# Designing a minibinder for an Acidilobus class II aldolase

This site on the class II aldolase protein from Acidilobus posed a mixed chemical problem. Acidic side chains lay near basic ones, while neighboring loops offered small hydrophobic patches and exposed backbone. A binder had to accommodate charge, shape and hydrogen bonding together. All structures and binding effects here were computed rather than measured, and could be mistaken.

Target sequence: MRLNEEVMEVVADVMRLLYQRGLVQVKGGNVSVIDRSSGLVYITPTGVPRHQLKADDIAVMTLDGNVIVGTPSSEFRMHLGIYSSIPSAVSVVHAHPPKVIALYELGSKLDLSITTEAKARVNCVSEVPYVKPGTPELAAAVSDALKQCQAAALRGHGIVAYSSRDVYEALDIVEALSDLAEVQLYINLMRR

Starting binder, 63 residues: MVPIEEIKEASKRRIRRAYKKLLEENGGKPFTIEEFKAYLKKKFIPAQGLTFEEFEEFFKELQ

A model of the two together, with the target as the first chain:
């Protein structure tokens, strides 16, 4: 089996796009793609600024947790848990959109009926109560939530989505849900 | 299994990039292997697939 440089480039590209869209801080968020033919997970590294992430910065690990190259994101357990529990998943995007966090802290939730873009991309969004980042407990809670819906809002933390097609679809979901949260917050302000 | 030579090649590309960056940050002035190792640790850049001897030889080649 061989390292897939094309997948590394795609993971880096999506991570840069997340930063450019204001969905992560400079060292925040994480993206992965699995190649199930090799069993290799290509995941964003820990501690590398996202705005200039390159293919050669991408970490590679096995589904059972062995690191092959690089230093994986501190959230690697969440990504591996998703791939282990959802066989159709081939990509995961995790971001920290403030508008989604704010919406759920207000006691609201994403209402997919409001925007065409959100309605077109997902049927539902699960909610995960706050769990400490980087822990097996968060990974388990997220895996359970994503068995129900293709995306989950993580209270106090952000949002995670998977795709069975490609990582740009997972990115599309996260962008659409972040935009939806913003629309909902404006509606809330206008009704006051 | 990923061949060991492919892992070494990937690590060397990442280490070479880090060497160039540290040299630029150092105003073009040389640094010790110990300073470089500390830099790699700070940047989370491991030398997977390389023995200590192979890393030392590679550092010499970069100079």
């Amino acid at each position: 089996m061989r390292l897939n440089e094309e997948v590394m480039e795609v993971v880096a590209d999506v991570m840069r796009l997340l930063y450019q869209r204001g969905l992560v801080q400079v060292k925040g968020g994480n993206v992965s793609v699995i190649d199930r033919s090799s069993g290799l997970v290509y995941i964003t590294p820990t501690g590398v600024p996202r705005h200039q992430l390159k293919a050669d910065d991408i970490a590679v690990m096995t589904l059972d947790g062995n690191v092959i190259v690089g230093t994986p994101s501190s959230e690697f357990r969440m990504h591996l848990g998703i791939y282990s529990s959802i066989p159709s998943a081939v990509s995961v995007v995790h971001a920290h959109p403030p508008k989604v966090i704010a919406l759920y802290e207000l006691g609201s939730k994403l209402d997919l009926s409001i925007t065409t873009e959100a309605k077109a991309r997902v049927n539902c969004v699960s909610e995960v109560p706050y769990v400490k980042p980087g822990t097996p407990e968060l990974a388990a809670a997220v895996s359970d939530a994503l068995k129900q819906c293709q995306a989950a809002a993580l209270r106090g933390h952000g949002i995670v989505a998977y795709s069975s097609r490609d990582v740009y679809e997972a990115l599309d979901i996260v962008e659409a849900l972040s935009d939806l949260a913003e629309v909902q917050l404006y509606i809330n302000l206008m009704r006051r | 299994m990923v061949p060991i030579e492919e892992i070494k090649e990937a690590s060397k590309r990442r280490i070479r990039r880090a060497y160039k960056k540290l040299l630029e940050e150092n105003g073009g002035k040389p640094f010790t292997i110990e300073e470089f190792k500390a830099y790699l640790k700070k940047k989370f850049i491991p030398a997977q697939g390389l023995t200590f001897e192979e890393f030392e030889e590679f550092f010499k080649e970069l100079q």

In the starting model, the binder's first helix faced the target's N-terminus, E5, D56 and D57, while a binder loop lay along target V69, G70 and T71. Each mutant was built from the best design so far, called the current lead.

## M1→L and Q48→H

With M1→L and Q48→H, the binder was predicted to hold the target far more loosely than the starting design did. No reliable pose emerged. Binder M1 had only grazed the target, but loop residue Q48 had packed against target V69 and hydrogen-bonded to the G70 backbone. A rigid ring may have missed that bond, though neither mutation was tested alone.

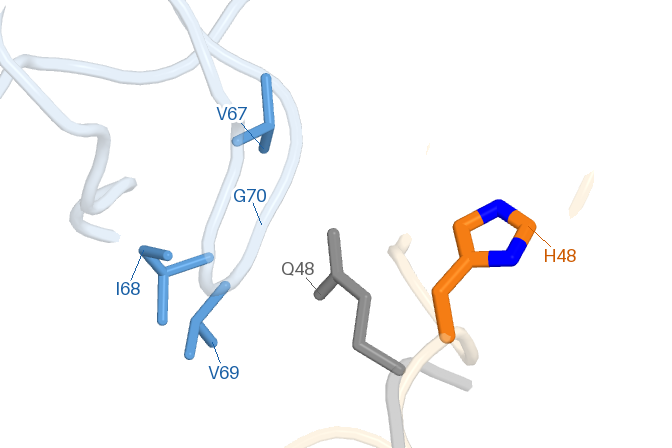
Q48→H near target I68, V69 and G70, overlaid on the earlier pose, with the old side chain gray, the new one orange and target residues blue. Here and below, any dashes link polar atoms that lie close in one sampled model; some don't hold up in repeat predictions, and the text doesn't count them.

## I4→L, E9→R, R14→Q and Q48→N

The predicted effect of I4→L, E9→R, R14→Q and Q48→N was favorable, and all four were carried forward. In the first helix, Q14 kept arginine's hydrogen bonds to the backbone of target D56 and I58 but gave up its packing on D56 and V69. The shorter amide of N48 preserved that position's contacts. Binder positions 4 and 9 made no lasting contact before or after, so the source of the gain was unclear.

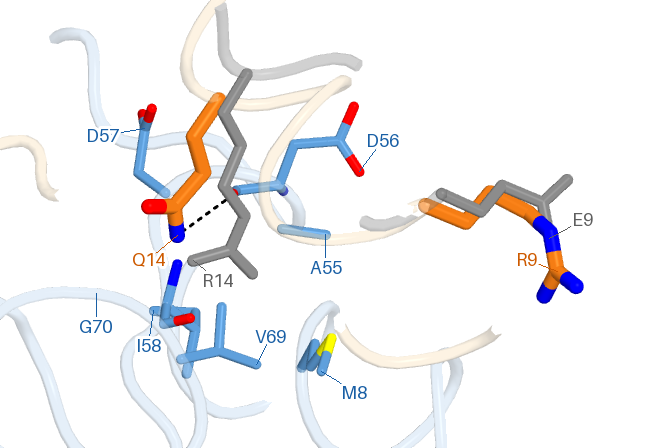
R14→Q and E9→R with target M8, D56, I58 and V69.

## K43→N

Predicted affinity improved after K43→N, and this mutant became the current lead. The lysine, in the binder's second helix, had only brushed target T46, and asparagine made no persistent contact. The interface offered no clear explanation.

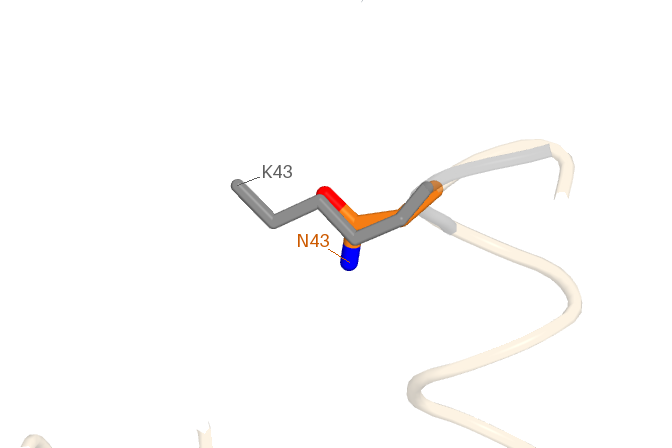
K43→N, with no target residue near enough to be drawn.

## E6→D, S11→N, Q14→R and P46→A

The model estimated that E6→D, S11→N, Q14→R and P46→A greatly diminished binding. The mutant could not be placed with confidence. Binder E6 had packed on target R2 and L3 and hydrogen-bonded to the L3 backbone, which a shorter aspartate might not reach. P46 had rested on target G70, while S11 had hardly met V69. Arginine at 14 had been accommodated in the starting design, making it a less likely cause.

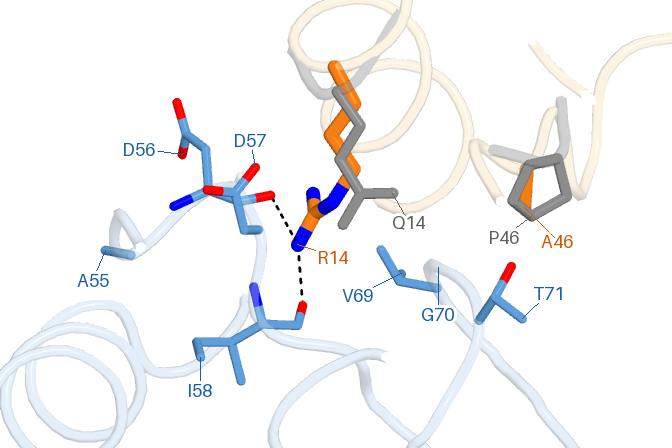
Q14→R and P46→A with target D56, I58, G70 and T71.

## P46→I

The predicted effect of P46→I was much weaker binding, with no dependable pose. Proline had lain against target G70, where the lack of a side chain allows a close approach. Its compact ring also restricts the backbone, so isoleucine may have spoiled both the fit and the shape of the binder's loop.

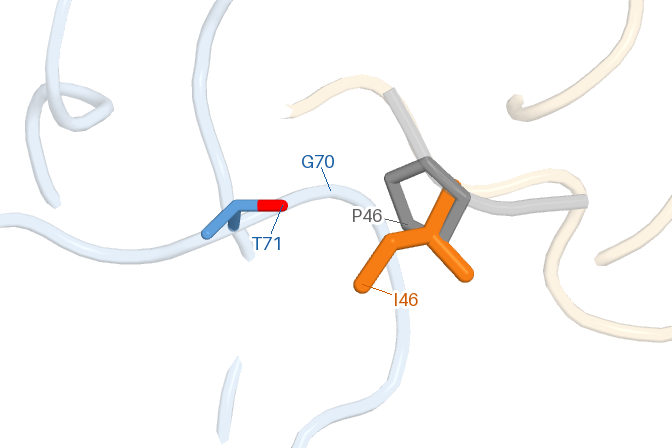
P46→I beside target G70 and T71.

## E6→D, I15→V, F44→K and P46→V

The mutant carrying E6→D, I15→V, F44→K and P46→V was judged far worse in predicted binding than the current lead. Its placement was uncertain. Binder F44 had packed on target T46 and T71 and made a backbone hydrogen bond to T71, and flexible lysine could hardly copy its flat ring. I15 lay outside the interface, but E6 and P46 were contact residues, leaving several possible causes.

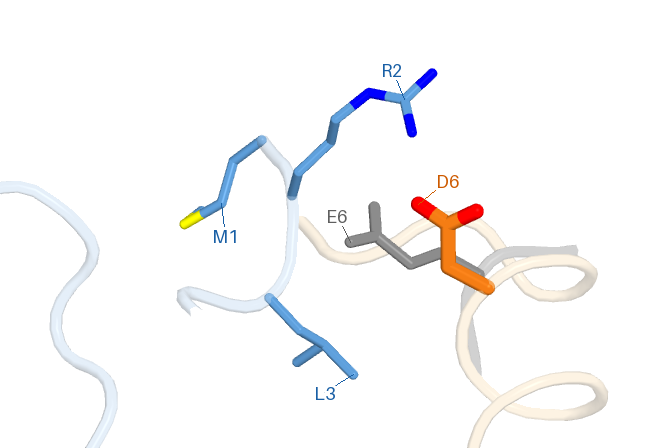
E6→D near target M1, R2 and L3.

## R13→V

After R13→V, the modelled binder held on far more loosely and had no convincing pose. From the first helix, R13 had formed salt bridges with target E5 and D56 and packed against D56. Valine has neither the charge nor the reach for this, which probably explained the loss.

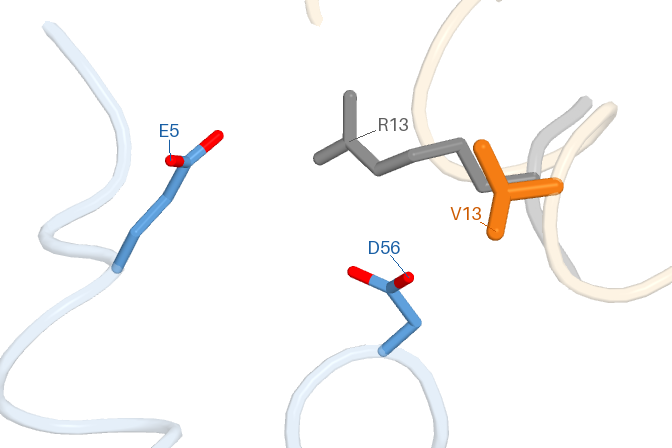
R13→V with target E5 and D56.

## E6→D, Q14→A, P46→V and F58→L

Together, E6→D, Q14→A, P46→V and F58→L had a strongly unfavorable predicted effect. No trustworthy complex was obtained. Alanine could not supply Q14's side-chain hydrogen bonds to the target backbone, and the binder's contacts at 6 and 46 were again at risk. F58, in the third helix, had not engaged the target. Since E6→D always accompanied a replacement of P46, its own cost remained unknown.

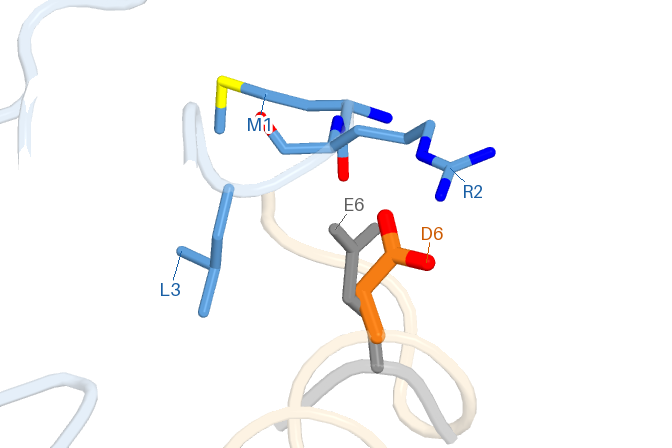
E6→D beside target residues M1, R2 and L3.

## N48→S

Computed affinity fell sharply after N48→S. Asparagine had packed on target I68 and V69 and hydrogen-bonded to the G70 backbone, whereas serine only skimmed all three. Both glutamine and asparagine had made that bond, suggesting that this loop position needed an amide's reach and that a short hydroxyl side chain was insufficient.

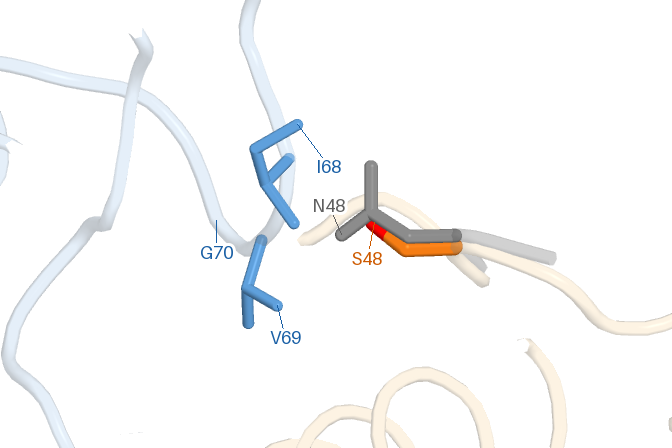
N48→S with target I68, V69 and G70.

## R17→Q and F44→L

By the model's estimate, R17→Q and F44→L cut binding severely. The pose could not be established. Binder R17 had packed on target K54 and paired with D57, a salt bridge that neutral glutamine cannot form. Leucine also removed the ring lying on target T46 and T71. Either change could have been responsible.

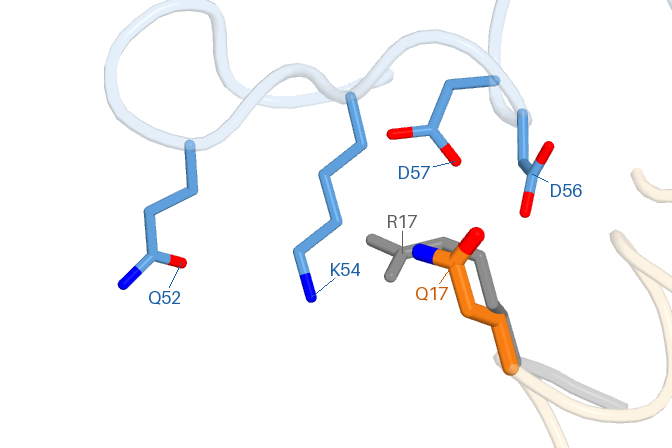
R17→Q near target Q52, K54, D56 and D57.

## M1→F, P3→K, I7→M and R17→E

Binding was expected to become much weaker with M1→F, P3→K, I7→M and R17→E. Again, no pose was credible. Glutamate at 17 would put a negative charge where arginine had paired with target D57, a plausible repulsion. However, binder I7 had packed on target I68, binder M1 had shared a backbone hydrogen bond with target M1, and P3 had brushed that same residue, so the charge reversal could not be singled out.

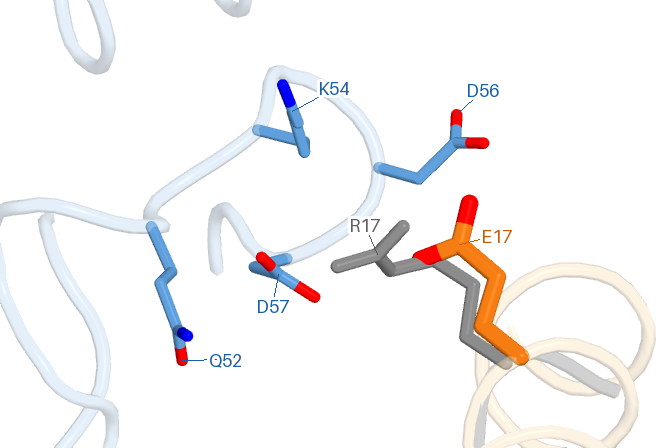
R17→E overlaid on the earlier pose, with target Q52, K54, D56 and D57.

## K12→R, K21→R, F44→H and I45→V

The mutant with K12→R, K21→R, F44→H and I45→V was predicted to bind better and became the current lead. Binder K21 had only skirted target Q52, but R21 packed on V48 and formed a salt bridge with D57, extending the first helix's hold. H44 preserved phenylalanine's contacts, suggesting that a polar ring could serve there. Positions 12 and 45 stayed clear of the target.

Elsewhere, binder R17 gained a hydrogen bond to the target Q52 backbone, Q14 traded its D56 bond for packing on V69, and R9 no longer sat near the like-charged target R2. The new salt bridge was a plausible contributor, but was not isolated.

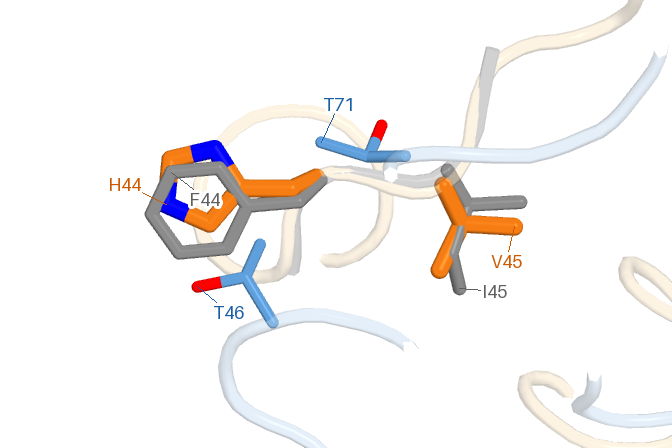
F44→H and I45→V with target T46 and T71.

## E56→K

With E56→K, the binder was predicted to hold on more loosely than the current lead. Neither side chain at this third-helix position made a stable contact with the target. Binder R9 again lay near target R2, a potentially repulsive pairing, but its connection to the mutation was unclear.

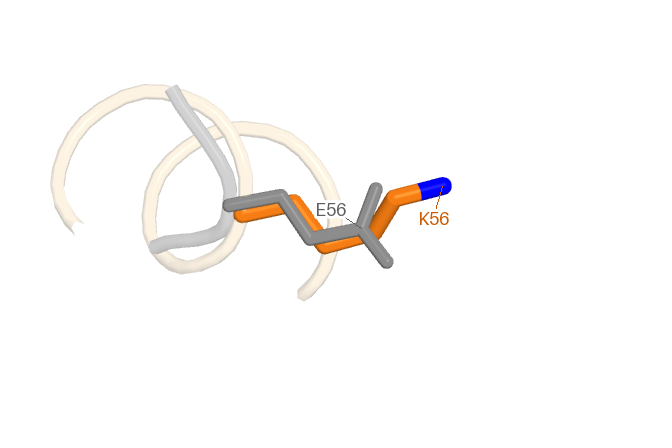
E56→K on the binder, with no target residue close enough to show.

## K20→E and L40→R

The computed effect of K20→E and L40→R was favorable, and both were carried forward. These binder positions, in the first and second helices, had no sustained contact with the target before or after. They may have acted through the binder's own fold or charge distribution, but the contacts did not explain the gain.

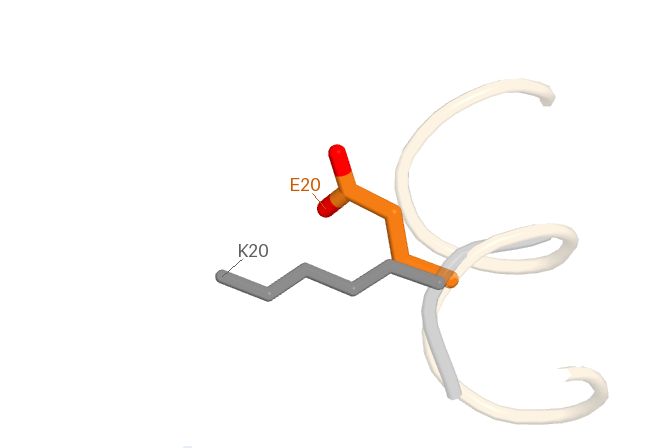
K20→E, with no target residue within drawing range.

## R9→K, A10→V, R21→K and N43→L

Predicted affinity was reduced after R9→K, A10→V, R21→K and N43→L. In the current lead, binder R9 had come to form a salt bridge with target E5. K9 lacked it and sat near the positive target R2 instead. K21 kept the bridge to D57 but lost the packing on V48.

V10 added contact with target L3, L43 lightly touched T46 and V48, and Q14 gained backbone hydrogen bonds. These additions apparently did not offset the losses, hinting that arginine's longer reach mattered.

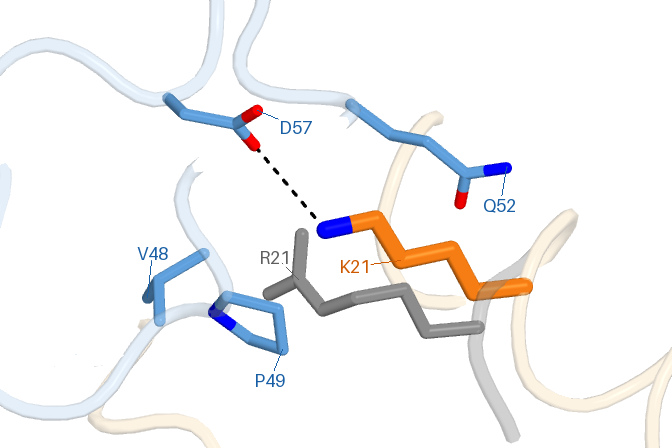
R21→K with target V48, P49, Q52 and D57.

## P3→E, I7→W, R13→K and R17→S

The model estimated that P3→E, I7→W, R13→K and R17→S greatly weakened binding. The binder adopted a different pose. Bulky W7 lay on target L3, E5, M8 and V69 instead of I68, and binder position 3 shifted from target M1 to R2. K13 and S17 made no lasting contacts, forfeiting the arginines' salt bridges to E5 and D57. Tryptophan may have displaced the helix, or the lost bridges may have released it.

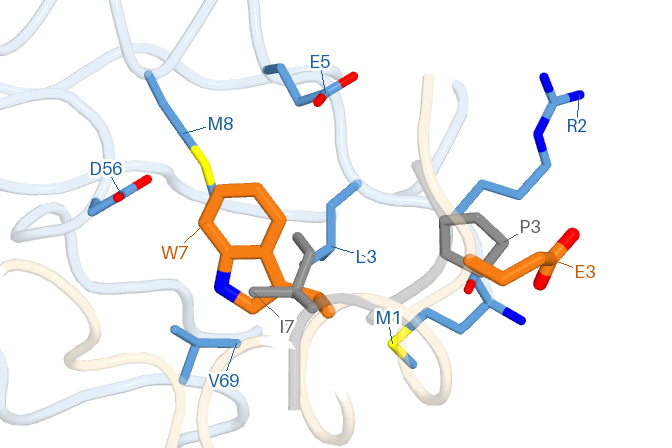
I7→W and P3→E, with the old binder overlaid on the new pose, near target R2, L3, E5, M8 and V69.

## R13→H and Q14→N

The computed result of R13→H and Q14→N was far weaker binding. The model found no secure placement. Histidine, short and mostly neutral, was a poor substitute for the arginine that had paired with target E5 and packed on D56. Asparagine may also have fallen short of Q14's contacts with the target I58 backbone and V69.

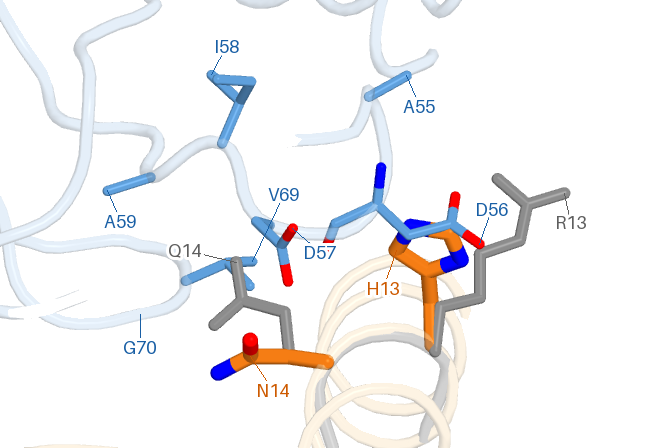
R13→H and Q14→N overlaid on the earlier pose, with target D56, I58 and V69.

## The resulting design

The best design overall was the mutant that added K20→E and L40→R, and it also retained I4→L, E9→R, K12→R, R14→Q, K21→R, K43→N, F44→H, I45→V and Q48→N. It was predicted to bind far better than the starting design, with a confidently modelled interface.

Final binder: MVPLEEIKRASRRQIRRAYERLLEENGGKPFTIEEFKAYRKKNHVPANGLTFEEFEEFFKELQ

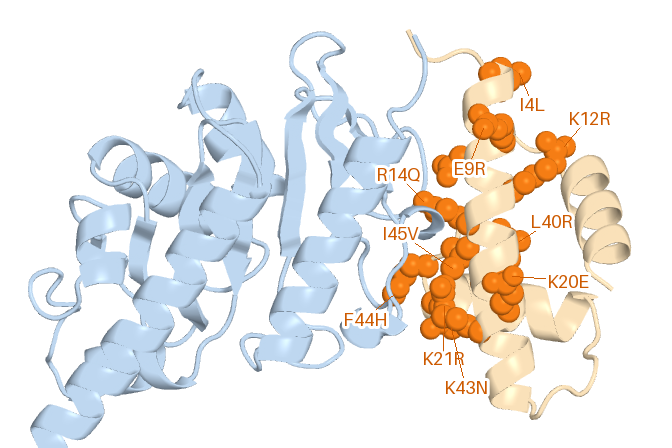
The final complex, with the target pale blue, the binder pale orange and side chains that differ from the start as orange spheres.

## What this target wants from a binder

The predictions favored a row of arginines along the binder's first helix, with R9 and R13 pairing with target E5, and R17 and R21 with D57. Beside them, Q14 hydrogen-bonded to the target I58 backbone, and E6 lay against R2. Modest hydrophobic side chains covered the nonpolar patch, with binder V2 and I7 on target I68, and A10 on V69.

In the binder's loop, they favored a flat ring at 44 against target T46 and T71, proline at 46 against G70, and an amide at 48 reaching the G70 backbone.

Single mutations argued most clearly against valine at binder position 13, isoleucine at 46 and serine at 48, and less strongly against lysine at 56. Combined mutants also cautioned against removing the positive charge at 17, swapping interface arginines for lysines, shortening E6 or Q14, or placing tryptophan at 7, although those individual effects remained unresolved.